The starting design is a 74-residue minibinder against a DinB-like domain-containing protein. Its two helices lie against a target helix, while the long loop between them reaches neighboring surfaces.

Target sequence: MILTSIGSYPDAMDQQARSLHGPWRLNPQSWSVTEYVCHVSDSLRTWAERMIGVVVTGTTDVDSFSPDELATARRYGASTLTGALWGLRKASQEWVEAFSSVRDPHSILIHRVRGPQSILEIARGNEHDALHHLWDLSRIQETCVTTD

Starting binder: MLSREQAAAQLEYLAGIMRRALEAVRRGEPVYALGLANPDAPSSSFDPPLRTPEEVERYMRDEAEFIERLAASQ

Binder Q10, Y13 and I17 gather around target H128, and binder Y59, D62, E63 and F66 around target W135. All structures are computed, and each effect comes from a prediction model's rating of the interface, not from measurement. Mutations are in the binder, and each variant is compared with its parent, the best design so far.

## Variant 1

Q: Binder Y13 rests on target R124, G125 and H128, binder P39 on target H111 and R114, and binder R69 grazes target E142. What do Y13G, P39L and R69L do?

A: Computed binding drops sharply, and no reliable pose emerges. Glycine removes an aromatic surface and may weaken the first helix, though any of the mutations could contribute.

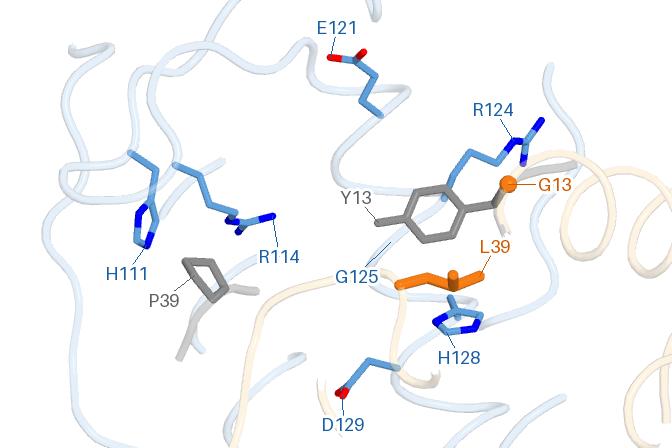
P39L and Y13G overlaid on the parent's pose, with old side chains gray, new ones orange, and target residues, including R114 and H128, blue. The close-ups each come from a single predicted structure, whose polar contacts are dashed; the text follows the consensus of the predictions, so the two can differ.

## Variant 2

Q: In the binder loop, P39 meets target H111 and R114, D40 hydrogen-bonds to the target F65 backbone, and S45 brushes target H132. How do P39S, D40I and S45H fare?

A: They bring a large predicted loss, leaving the binder's placement uncertain. Losing proline's rigidity and aspartate's hydrogen bond may unsettle the loop.

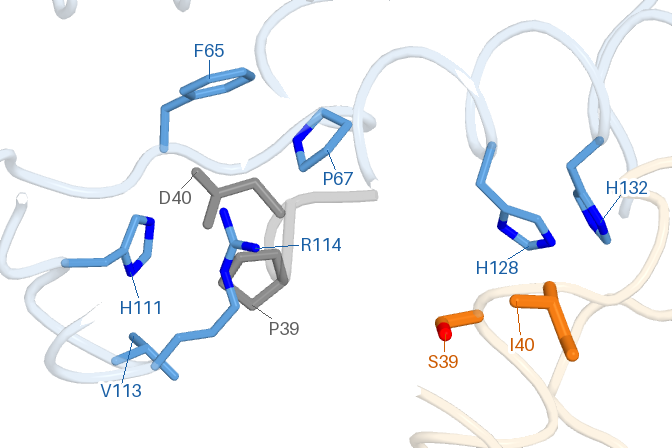
D40I and P39S overlaid on the parent's pose, near target F65, H111 and R114.

## Variant 3

Q: Near the binder's N-terminus, L2 leans on target L131. What follows from L2Q?

A: Computed binding is about unchanged, and the parent stays. Glutamine only skims target L131, but binder I67 now meets that residue, perhaps compensating.

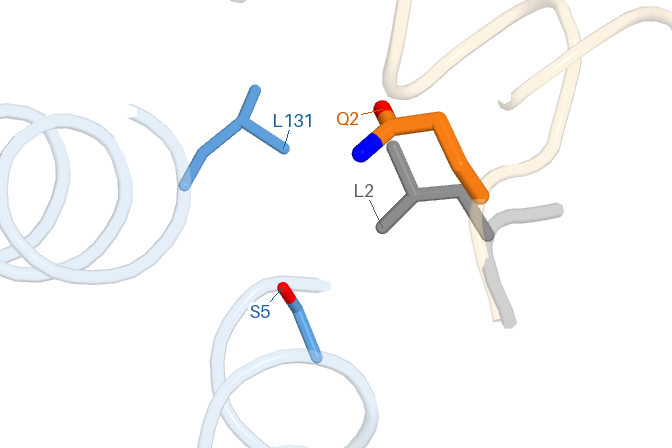
L2Q beside target S5 and L131.

## Variant 4

Q: Binder Q6 touches target L3 and S5 and hydrogen-bonds to the target T4 backbone. What happens when Q6L joins Y13Q and P39D, at positions facing target H128 and R114 respectively?

A: The model finds binding much less likely and gives no dependable pose. Aspartate near an arginine looks attractive, but its effect cannot be separated from the helix mutations.

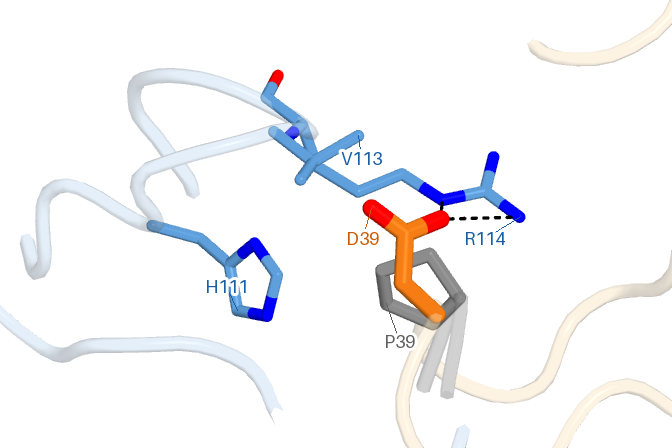
P39D with target H111, V113 and R114.

## Variant 5

Q: Binder E63 hydrogen-bonds to target H128 and H132, which binder Y13 and S45 respectively adjoin. What do Y13Q, S45Q and E63A do?

A: The predicted loss is large, with no trustworthy pose. Trimming side chains from both helices plausibly leaves these histidines poorly covered.

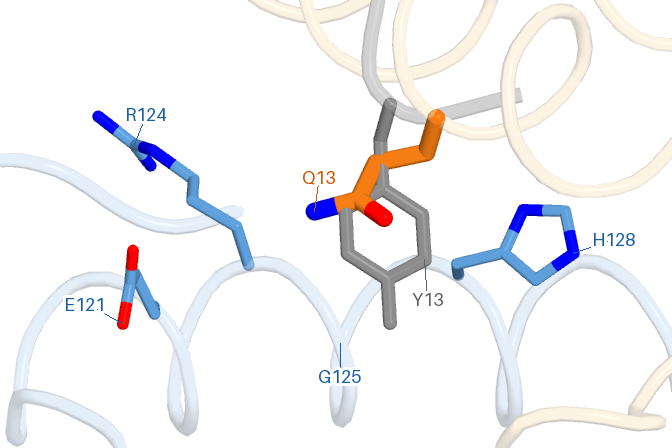
Y13Q facing target R124, G125 and H128.

## Variant 6

Q: Binder Q10 hydrogen-bonds to the target backbone at R124 and H128. Binder A9 grazes target R124, and binder A37 target R114, Q117 and G125. What about A9Y, Q10G and A37Y?

A: Computed binding falls steeply, and the model cannot place the binder reliably. Lost hydrogen bonds or crowding by the tyrosines could be responsible.

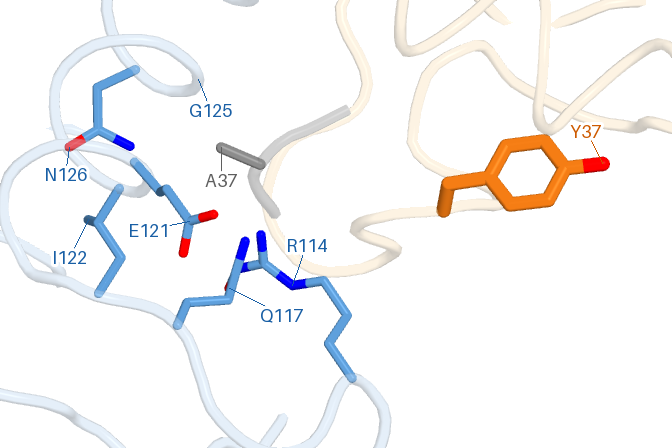
A37Y overlaid on the parent's pose, near target R114, Q117 and G125.

## Variant 7

Q: Binder Y13 covers target R124, G125 and H128. What does Y13A do alone?

A: Computed binding goes down. Alanine makes no lasting target contact, and binder Q6 and Q10 lose their hydrogen bonds to the target backbone. The ring probably fills the space over target G125, which has no side chain.

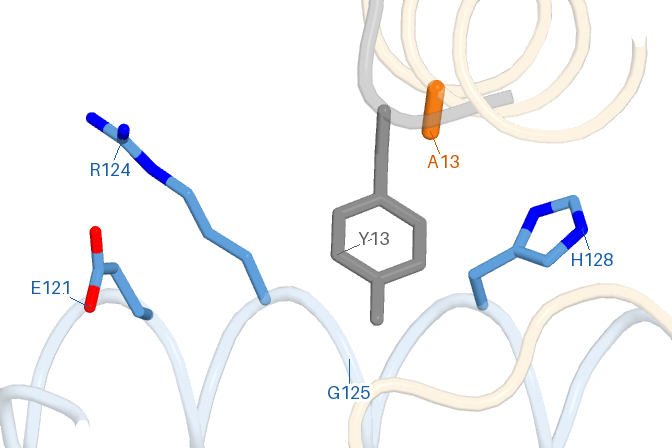
Y13A opposite target R124, G125 and H128.

## Variant 8

Q: Binder loop residue L34 sits against target H132. How does L34F compare?

A: It is about as likely to bind, by the model, and is not kept. Phenylalanine meets target H133 instead, apparently an even trade.

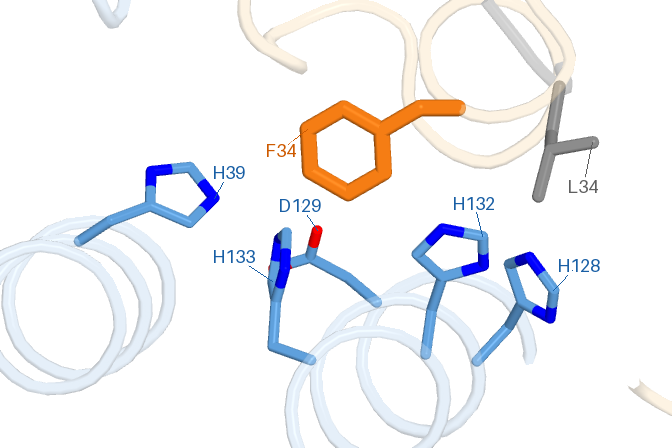
L34F near target H132 and H133.

## Variant 9

Q: On the binder's second helix, F66 nestles against target L134, W135 and S138. What is the effect of F66T?

A: This single mutation causes a large predicted loss, and no convincing pose remains. Small, polar threonine probably cannot cover this largely hydrophobic patch, and it suits helices less well.

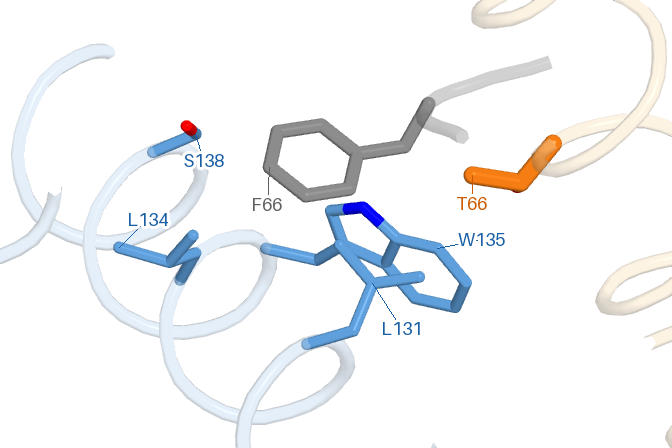
F66T with target L134, W135 and S138.

## Variant 10

Q: Binder loop residue N38 lightly contacts target W47 and R114. What does N38Q do?

A: Computed binding goes up, making this the new parent. The longer amide reaches target G125. Binder D40 gains a hydrogen bond to target H111, and binder D47 a salt bridge to target R139, despite nearing the like-charged target D136. The benefit may come from the loop resettling more than from glutamine's own contact.

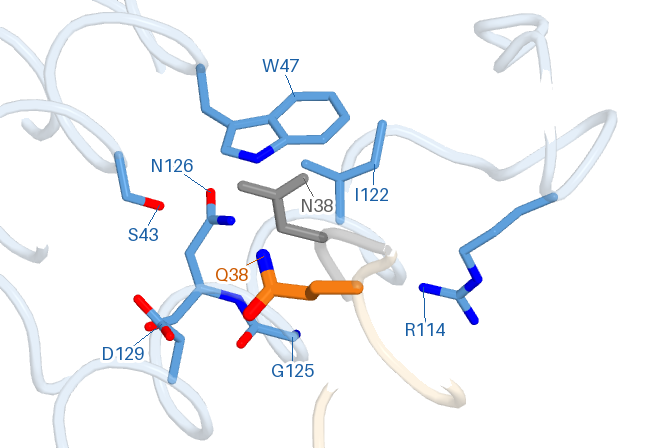
N38Q among target W47, R114 and G125.

## Variant 11

Q: Binder Q6 now skims target T4 and S5, binder Y13 still covers target R124, G125 and H128, and binder F46 meets target W31. How do Q6S, Y13S and F46V fare?

A: Binding becomes far less likely, by the model, and the pose is unresolved. Removing aromatic surface is a plausible cause, consistent with Y13A, though the individual effects are unknown.

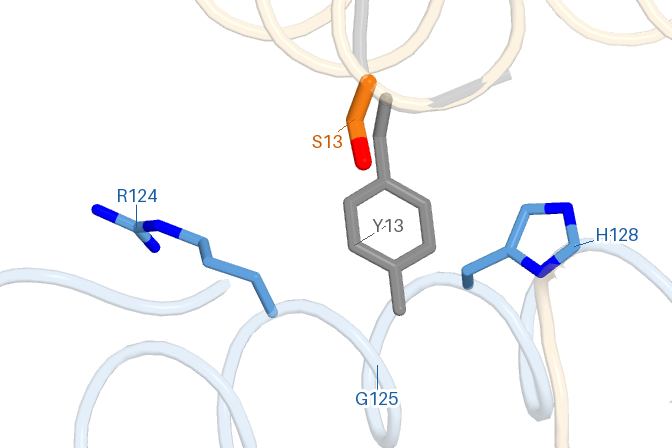
Y13S overlaid on the parent's pose, by target R124, G125 and H128.

## Variant 12

Q: Binder D47 pairs with target R139 while lying close to target D136. What comes of D47Y?

A: The result is a predicted loss. Tyrosine settles against target Q29, and binder F46 leaves target W31. Losing that contact and the salt bridge may outweigh any relief of charge repulsion.

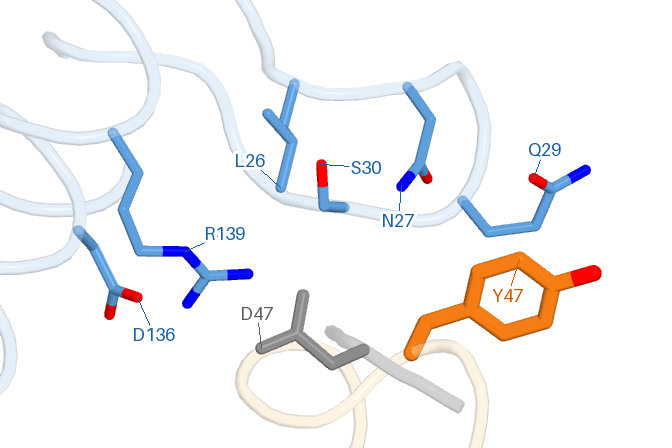
D47Y with target Q29, D136 and R139.

## Variant 13

Q: Binder loop residue S43 has no consistent target partner. What does S43P do?

A: Computed binding holds about level, so serine stays. Proline grazes target D68, and nearby loop residues gain contacts, possibly offset by a lost salt bridge between binder D40 and target R50.

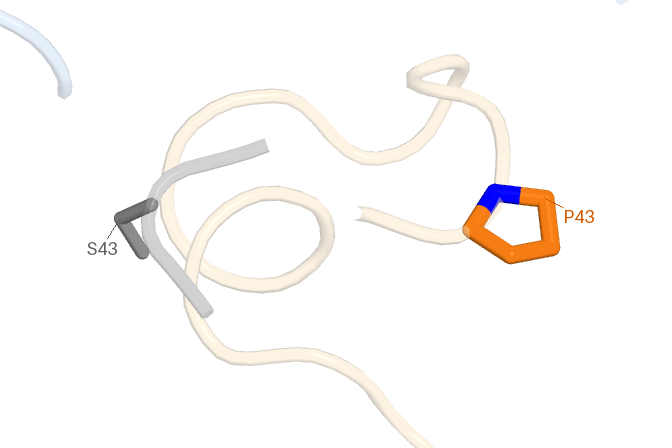
S43P with the parent overlaid on the variant's pose and no target residue close enough to draw.

## Variant 14

Q: Binder M1 brushes target A12, binder A9 lacks a stable contact, and binder E63 hydrogen-bonds to target H128 and H132 while touching target W135. What about M1L, A9L and E63F?

A: Together they give a predicted gain, and all are carried forward. Binder F63 spreads across target H128, L131, H132 and W135, binder L1 meets target S8 and A12, and binder L9 just reaches target R124. Broader nonpolar contact may outweigh the loss of glutamate's hydrogen bonds and binder D47's salt bridge, but no mutation can be credited alone.

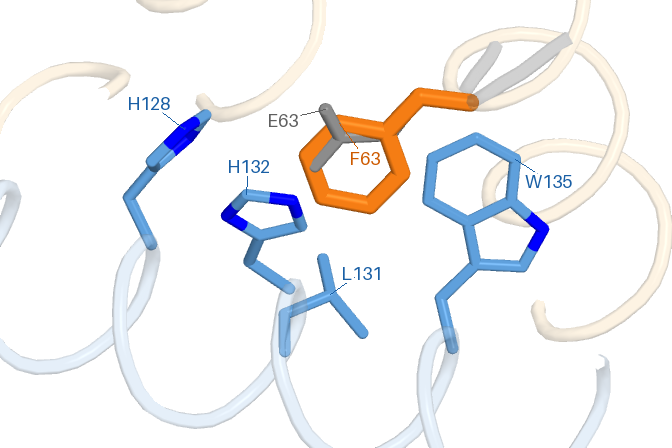
E63F against target H128, L131, H132 and W135.

## Variant 15

Q: Binder Q6 grazes target L3, T4 and S5, the binder S43 backbone hydrogen-bonds to target D68, and binder I67 rests on target L131. What follows from Q6L, S43Y and I67F?

A: Computed binding goes far down. Binder L6 lies against target L3 and T4, and binder F67 stays on target L131. Binder Y43 loses the backbone bond and only brushes target H133 and D136. The loop may be displaced, but the contacts do not clearly explain so large a drop.

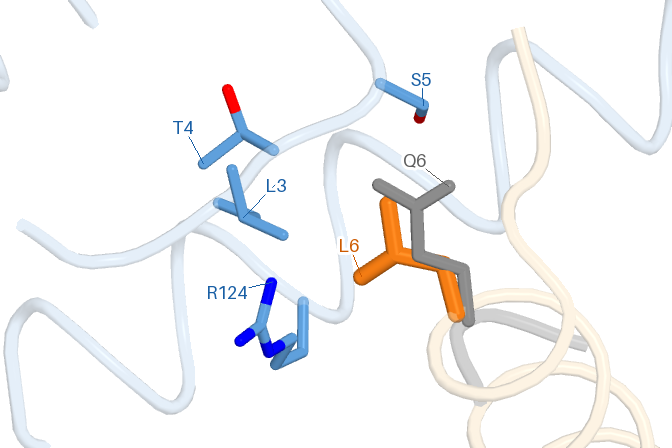
Q6L beside target L3, T4 and S5.

## Variant 16

Q: In this parent, binder Q38 has no persistent target contact. How does Q38I fare?

A: There is little predicted change, and glutamine is retained. Isoleucine lightly touches target R114 and D129, suggesting that the amide itself is not essential here.

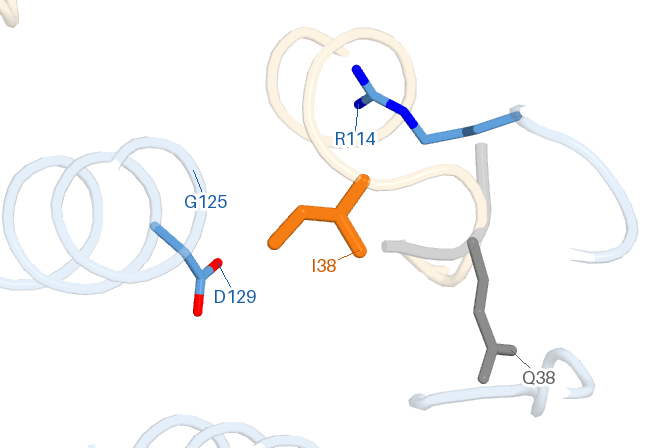
Q38I with the parent overlaid on the variant's pose, near target R114, G125 and D129.

## What the predictions favor

The best design combines M1L, A9L, N38Q and E63F. Its computed binding is far above the start's, with moderate confidence in the modelled interface.

Best binder: LLSREQAALQLEYLAGIMRRALEAVRRGEPVYALGLAQPDAPSSSFDPPLRTPEEVERYMRDFAEFIERLAASQ

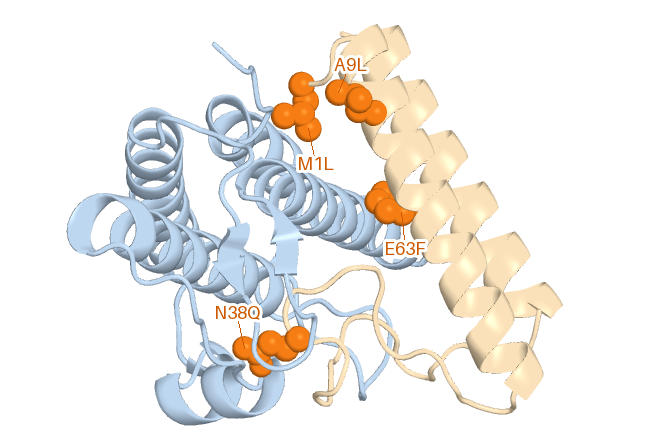
The whole final complex, with the target pale blue, the binder pale orange and side chains changed from the start as orange spheres.

The predictions favor covering the target helix from R124 to S138 with aromatic and nonpolar side chains. The clearest cases are the rings of binder Y13, over target G125, and binder F66, against target L134 and W135. Binder F63 fits between them, though its support comes from a combined variant. Aliphatic binder residues L2, L14, I17, L34 and I67 surround this core, while binder Q10 and Y59 supply hydrogen bonds to target H128 and H132 respectively.

The model tolerates some single substitutions at binder positions 2, 34 and 43, and accepts glutamine or isoleucine at 38. It disfavors shrinking binder Y13 or F66 and putting tyrosine at 47. Every combination replacing binder Q10 or P39 also brings a large predicted loss, so keeping that amide and proline is prudent, although neither is tested alone.